# Mutating a minibinder against a SUF system NifU family Fe-S cluster assembly protein

The binder covers a surface of this bacterial target formed by an N-terminal helix, neighboring cysteine-bearing loops, a strand edge and the ends of two further helices. All structures and outcomes here come from computational prediction, not measurement.

Target: MPELSDIYSEVILEHNRHPRNRGRVESPTHESHCDNPTCGDTIDLSLRVKDGRIEDVKFLGEGCAISQASASIMTQMIKGMSVEDAETLEAEFRRMLLEENYQPDAAMLGDLIALQGVKKLHARVKCAVCAWHALDAALSGAATVSTEEK

Starting 65-residue binder: QMYLYDVEVLIEEDGEEVLIDVEVIAETAKEARRKVYKQFGATSQYDIGGGNILAIMDIRKRDLN

The two are predicted to dock like this:
């Protein structure tokens, strides 16, 4: 078993207890819903995108600490970014979790590094990516996605 | 309908973080989470009161047949 500190960092616990950007954006331009049937996780994401920038982003949902912390950190980091920069961040985050020998860019990922230990528990990678699936769906115009469909 | 849920719970005992597994019978994962928080003296992830629960780290519905 991995050490608890490798998986359940204080950053994850703090974001789960005190989520940033929890709520719904007023007059959203994009929204989506992701569920993870394995854990019963749900993320409802809303964004206002203007001139290629994410002016505001918020989420609602329920679930395990990993899924809620991932959503909290994601919204905190992407608010104010261009869509392109947010997509670059997402790609780096997914590589950190999915590629076996990849050394992630810690400066780019910031607090998302706290989720690195999740890759050691394959079933929980889906928890970590649920919010990011919601982001993809929202930006592409799809209304609902599930972690079990990819 | 009622299901058996395996719930992975992080608790604090004597200043140490300890991961334990509990079983709960519930109709939904939401209800299972609520029951676990209550079992450990809390109301929710946002209101742990005097309870020693730090977080629910995973929950799985167990297949019964």
């Amino acid at each position: 078993m991995p050490e608890l500190s490798d998986i359940y960092s204080e950053v994850i616990l703090e974001h789960n207890r005190h989520p940033r950007n929890r709520g719904r954006v007023e007059s959203p331009t994009h929204e989506s819903h992701c569920d993870n049937p394995t854990c019963g996780d749900t993320i409802d994401l809303s964004l206002r995108v203007k001139d290629g920038r994410i002016e505001d982003v918020k989420f609602l949902g329920e679930g395990c600490a990993i899924s809620q912390a991932s959503a909290s950190i994601m919204t905190q980091m992407i608010k104010g970014m261009s869509v392109e920069d947010a997509e670059t961040l997402e790609a780096e985050f997914r590589r950190m979790l999915l590629e076996e020998n990849y050394q992630p860019d810690a400066a780019m990922l910031g607090d998302l590094i706290a989720l690195q230990g999740v890759k050691k528990l394959h079933a929980r990678v889906k928890c970590a990516v649920c919010a990011w699936h919601a982001l993809d769906a929202a930006l592409s115009g799809a209304a609902t996605v599930s972690t079990e469909e990819k | 309908q009622m299901y058996l849920y395996d719930v992975e719970v992080l608790i604090e005992e004597d200043g140490e973080e300890v991961l334990i597994d509990v079983e709960v019978i519930a109709e939904t994962a939401k209800e299972a989470r609520r029951k676990v928080y209550k079992q450990f003296g809390a109301t929710s992830q946002y209101d742990i009161g005097g309870g020693n629960i730090l977080a629910i780290m995973d929950i799985r519905k167990r297949d019964l047949n």

Mutations always refer to the binder. Each design is built on and compared with the parent sequence, the best so far.

## 1. Y46F/G49S/D58E

Binder Tyr46 lies against target Arg17, Pro19 and Arg22, hydrogen-bonding to the last. Binder Asp58 pairs with target Arg124, while Gly49 has no steady partner. The design is predicted to roughly match the parent sequence, which stays. Phe46 retains the Pro19 and Arg22 packing and Glu58 the salt bridge, suggesting the tyrosine hydroxyl is dispensable.

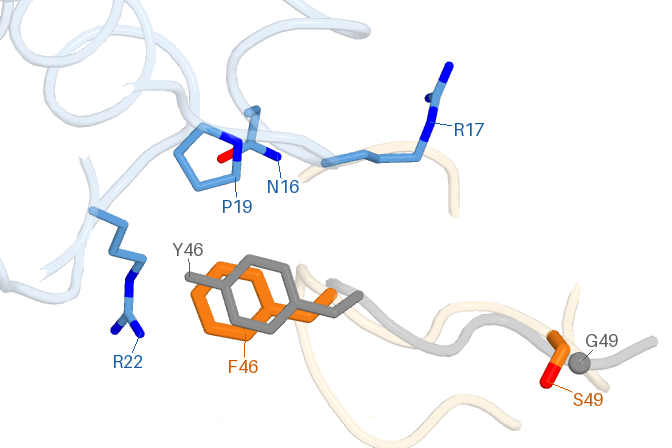
Y46F/G49S near target Arg17, Pro19 and Arg22, with old side chains gray, new ones orange and target residues blue. Dashes in these pictures mark polar contacts in a single prediction; the text follows the consensus of the predictions, so the two can differ.

## 2. E17K

Glu17, on the binder's second strand, sits near the like-charged target Glu10. The mutation strengthens predicted binding and is kept. Lys17 forms a salt bridge with Glu10, probably turning repulsion into attraction.

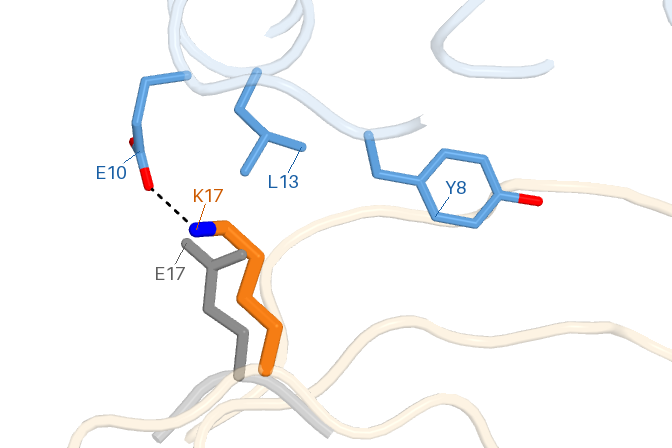
E17K with target Tyr8, Glu10 and Leu13.

## 3. Y46D

The binder's loop residue Tyr46 rests on target Pro19 and Arg22. Modelled binding suffers, and the mutation is dropped. Asp46 pairs with Arg22, but the ring packing disappears, as do binder Gln45's hydrogen bonds to target Asn16. Charge seems a poor substitute for a broad ring here.

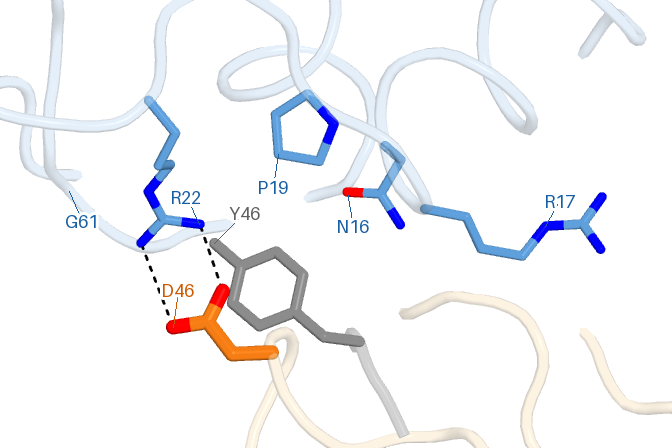
Y46D with target Asn16, Pro19 and Arg22.

## 4. L10I/Y46Q/I56Y

Binder Leu10 contacts target Tyr8 and Leu13, Tyr46 covers target Pro19 and Arg22, and Ile56 bonds backbone to backbone with target Ala65. One would expect this variant to bind more weakly, so it is discarded. It cannot be placed reliably, leaving the cause unresolved.

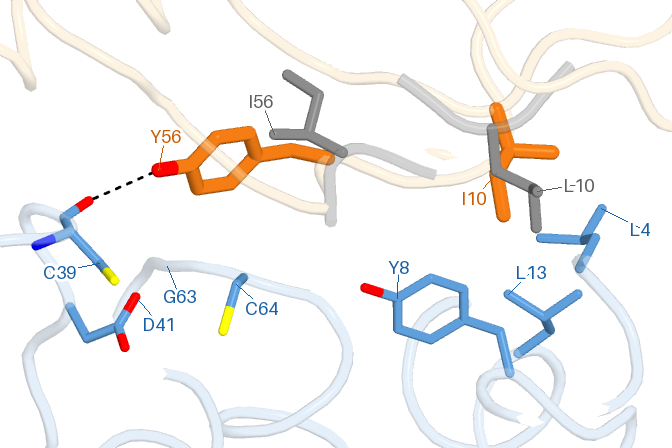
L10I/I56Y with target Tyr8, Leu13 and Cys64.

## 5. L19Y/I59H

Binder Leu19 meets target Leu4 and Tyr8, and binder Ile59 grazes target Thr38 and Cys39. The pair underperforms the parent sequence in prediction and is rejected. The binding geometry is uncertain, so neither mutation can be singled out.

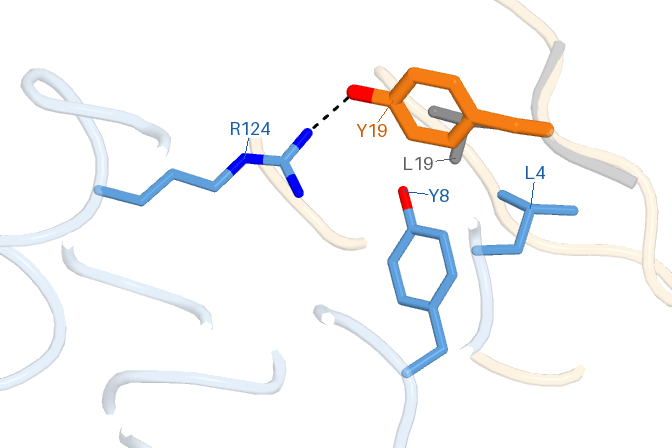
L19Y with target Leu4 and Tyr8.

## 6. M57F/D58G

On the binder's third strand, Met57 touches target Tyr8 and Ala65, and Asp58 pairs with target Arg124. Together the mutations strengthen computed binding, and both are retained. Phe57 reaches target Ile7, Tyr8, Ile66, Leu121 and Arg124, while Gly58 gives up the salt bridge. Filling this largely hydrophobic patch plausibly outweighs that loss, although neither change is tested alone.

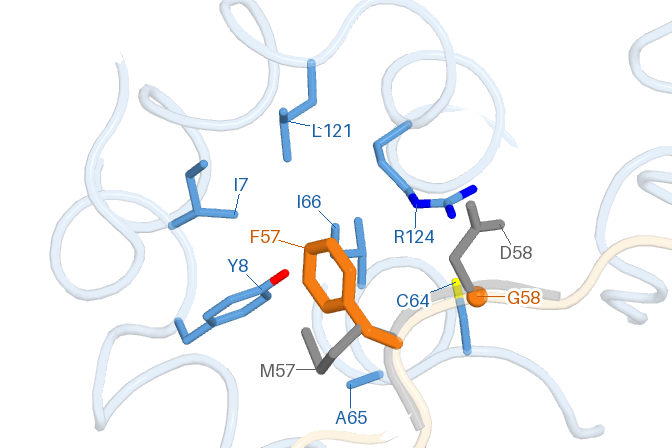
M57F/D58G with target Ile7, Tyr8, Ile66 and Arg124.

## 7. A29P/I59V

Ala29, in the binder's helix, brushes target Cys39 and Gly40, and binder Ile59 contacts Cys39. Predicted binding improves, and both mutations carry forward. Pro29 settles against Cys39 and Gly40 while Val59 makes only light contact. Binder Phe57 gains packing with target Leu13 and a backbone hydrogen bond to Arg124, so the whole binder may sit more snugly.

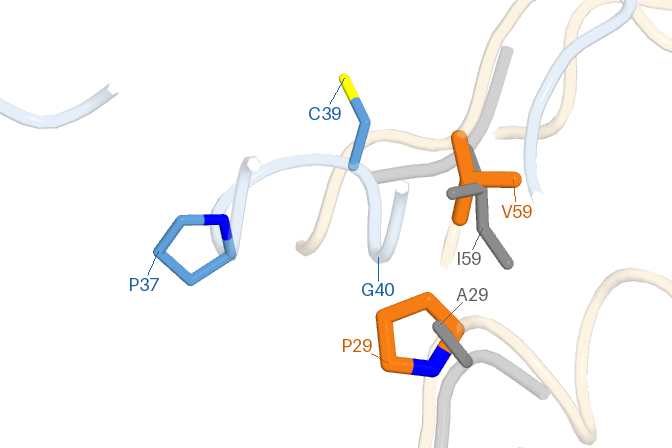
A29P/I59V with target Pro37, Cys39 and Gly40.

## 8. K17R

Binder Lys17 forms a salt bridge with target Glu10. The variant is expected to bind about as tightly, so lysine stays. Arg17 in the binder makes the same bridge, suggesting either positive side chain serves.

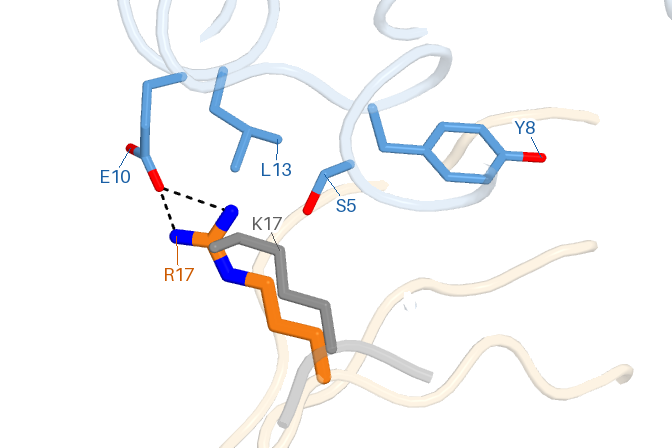
K17R with target Tyr8, Glu10 and Leu13.

## 9. P29A/R33S/Q45E

Binder Pro29 rests on target Cys39 and Gly40. Binder Arg33 hydrogen-bonds to their backbone and contacts target Glu62 and Gly63, while Gln45 bonds to target Asn16. The design falls far below the parent sequence in prediction and is dropped. No reliable arrangement emerges, perhaps because several anchors change at once.

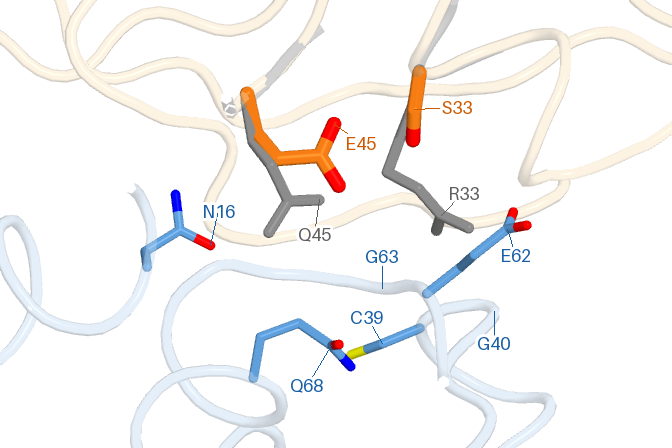
R33S/Q45E with target Asn16, Cys39, Gly40 and Glu62.

## 10. Y46F/L54M/F57L

Binder Tyr46 contacts target Pro19 and Arg22, Leu54 has no steady partner, and Phe57 spans target Tyr8, Ile12, Leu13, Ala65 and Ile66. The mutations weaken modelled binding and are not kept. Phe46 preserves its packing and Met54 adds a backbone hydrogen bond to target Arg17, but Leu57 covers only Tyr8. Since Y46F is tolerated in design 1, the smaller residue 57 is the likeliest cause.

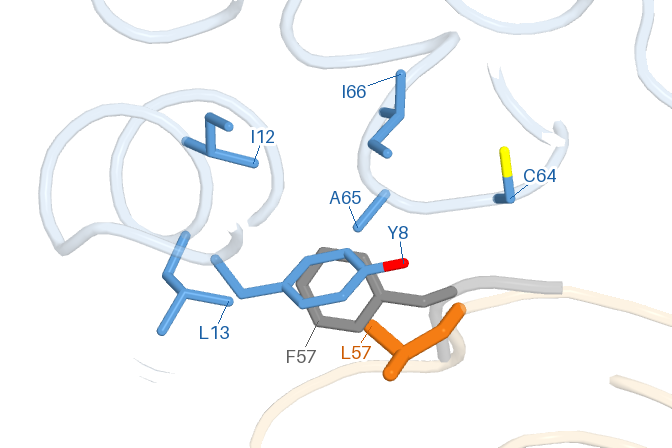
F57L with target Tyr8, Ile12, Leu13 and Ile66.

## 11. K17Y/E27K/F57W

Binder Lys17 pairs with target Glu10, Glu27 lacks steady contacts, and Phe57 fills the hydrophobic patch. Predicted binding suffers greatly, and the parent sequence stands. Tyr17 touches target Tyr8 but trades the salt bridge for a hydrogen bond. Trp57 loses target Leu13 and the backbone bond to Arg124. Lost charge pairing and an oversized ring may both contribute.

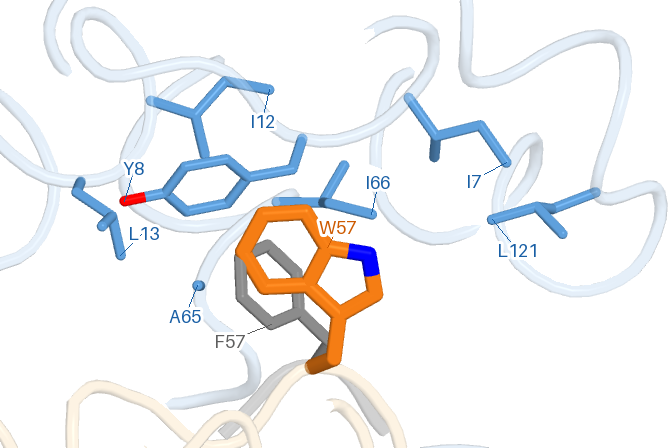
F57W with target Tyr8, Ile12, Leu13 and Ile66.

## 12. L19P

Leu19, on the binder's second strand, lies against target Leu4 and Tyr8. One would expect the variant to bind more tightly, and it becomes the parent sequence. Proline keeps only the Tyr8 contact, so contacts do not explain the gain; a stiffer backbone is one possibility.

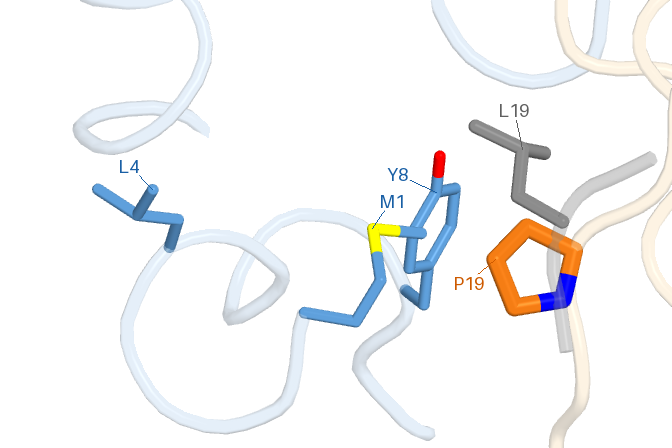
L19P with target Leu4 and Tyr8.

## 13. S44N/N52P/R60E

Binder loop residues Ser44 and Asn52 have no steady target contacts, while binder Arg60 lies near the like-charged target Arg124. The design outperforms the parent sequence in prediction, and all three mutations are adopted. Glu60 forms a salt bridge with Arg124. This is the likeliest explanation, though the loop changes could act indirectly.

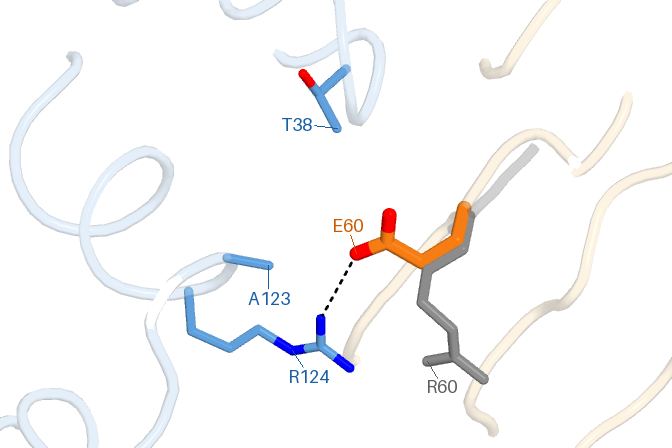
R60E with target Thr38, Ala123 and Arg124.

## 14. K30E

Lys30, in the binder's helix, pairs with target Glu62. The mutation leaves computed binding about as it is and is not adopted. Glu30 touches target Gly40 and sits near Glu62 despite their like charges, suggesting the original bridge contributes little.

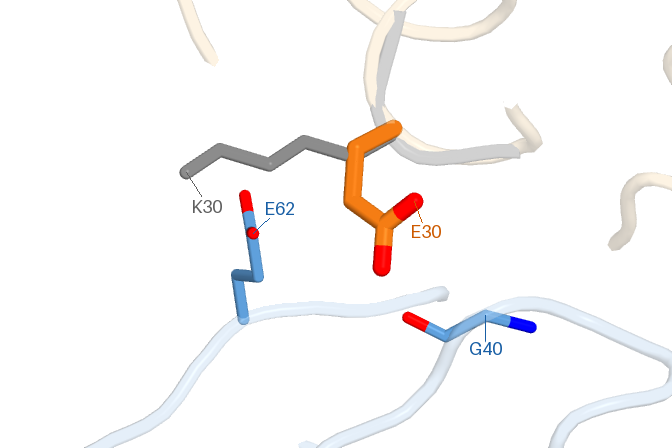
K30E with target Gly40 and Glu62.

## 15. E8Y/K30R/I48P

Binder Glu8 bonds to target Tyr8 and Arg124, Lys30 pairs with target Glu62, and Ile48 touches target Arg17. Predicted binding is essentially unaffected, so the parent sequence stays. The new tyrosine only skims Arg124, while Arg30 and Pro48 preserve their predecessors' contacts. New backbone hydrogen bonds from binder Gln45 and Ile53 to target Arg17 may offset the losses.

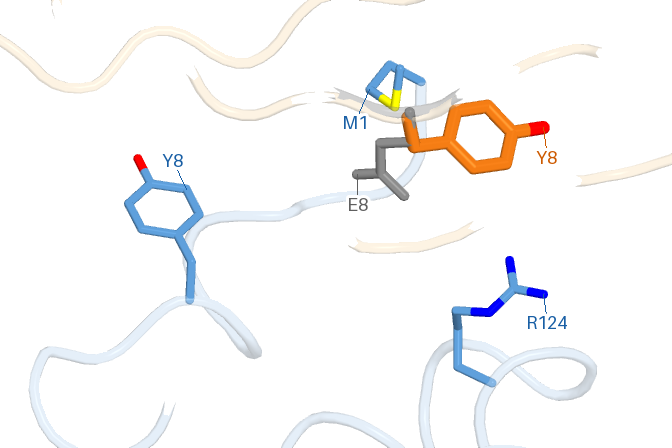
E8Y with target Met1, Tyr8 and Arg124.

## 16. R33I

Binder Arg33 hydrogen-bonds to the backbone of target Cys39 and Gly40 and lies against Gly63. The variant is expected to bind far more weakly and is rejected. Ile33 only grazes Cys39, and binder Glu8 and Gln45 also lose polar contacts. Arginine's reach and hydrogen-bond donors, both absent in isoleucine, appear to anchor the binder to this loop.

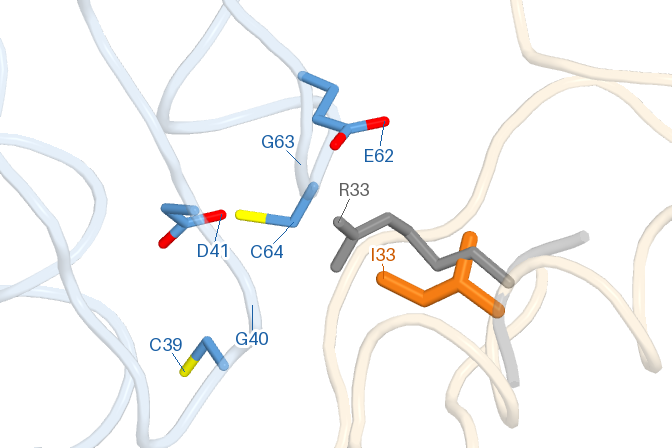
R33I with target Cys39, Gly40 and Gly63.

## 17. E8G/R33L/F57D

Binder Glu8 engages target Tyr8 and Arg124, Arg33 holds the target's Cys39 loop, and Phe57 occupies the hydrophobic patch. The design ranks far below the parent sequence in prediction and is discarded. Its placement is uncertain, but losing arginine's bonds and bringing a charge to a nonpolar surface are both plausible penalties.

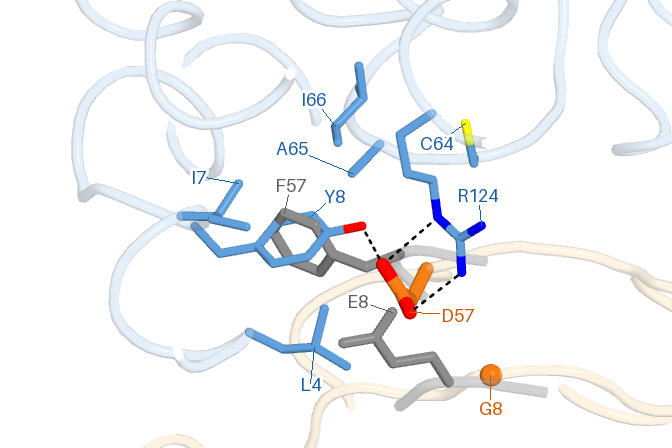
E8G/F57D with target Tyr8, Ile66 and Arg124.

## 18. A55H/I56V

Binder Ala55 lightly touches target Leu13, Asn16 and Ala65, and Ile56 bonds to the Ala65 backbone. The pair greatly weakens modelled binding and is dropped. Val56 keeps that bond, and His55 presses against alanine's former neighbors. Binder Gln45 shifts from target Asn16 to Glu62 and Gly63, and Pro29 leaves target Gly40, suggesting the added bulk displaces the binder.

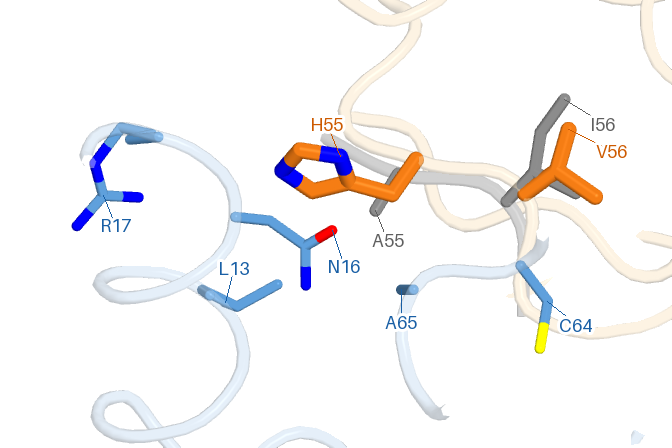
A55H/I56V with target Leu13, Asn16 and Ala65.

## What this target wants from a binder

Design 13 is the best overall. It carries E17K/L19P/A29P/S44N/N52P/M57F/D58G/I59V/R60E and is predicted to bind far better than the start, with a confidently modelled interface.

Final binder: QMYLYDVEVLIEEDGEKVPIDVEVIAETPKEARRKVYKQFGATNQYDIGGGPILAIFGVEKRDLN

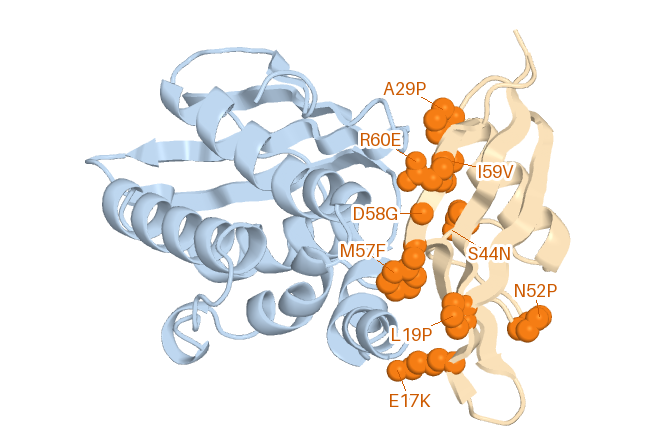
The final complex, with the target pale blue, the binder pale orange and side chains that differ from the start as orange spheres.

The predictions favor arginine at binder position 33, bonding to the backbone of target Cys39 and Gly40, and phenylalanine at 57, on the hydrophobic patch around target Tyr8, Leu13 and Ile66. They also favor a positive residue at binder position 17 facing target Glu10, an aromatic ring at 46 over target Pro19 and Arg22, and proline at 19. Glutamate at 60 facing target Arg124 and proline at 29 appear useful, though both enter alongside other mutations. Binder Gln45 and the Ile56 backbone complete the interface at target Asn16 and Ala65, while position 30 tolerates either charge.

The predictions argue against replacing binder Arg33, putting aspartate at 46, or facing target Glu10 or Arg124 with a like charge. On evidence from combined mutations only, they also disfavor bulk at 55 and leucine, tryptophan or aspartate at 57.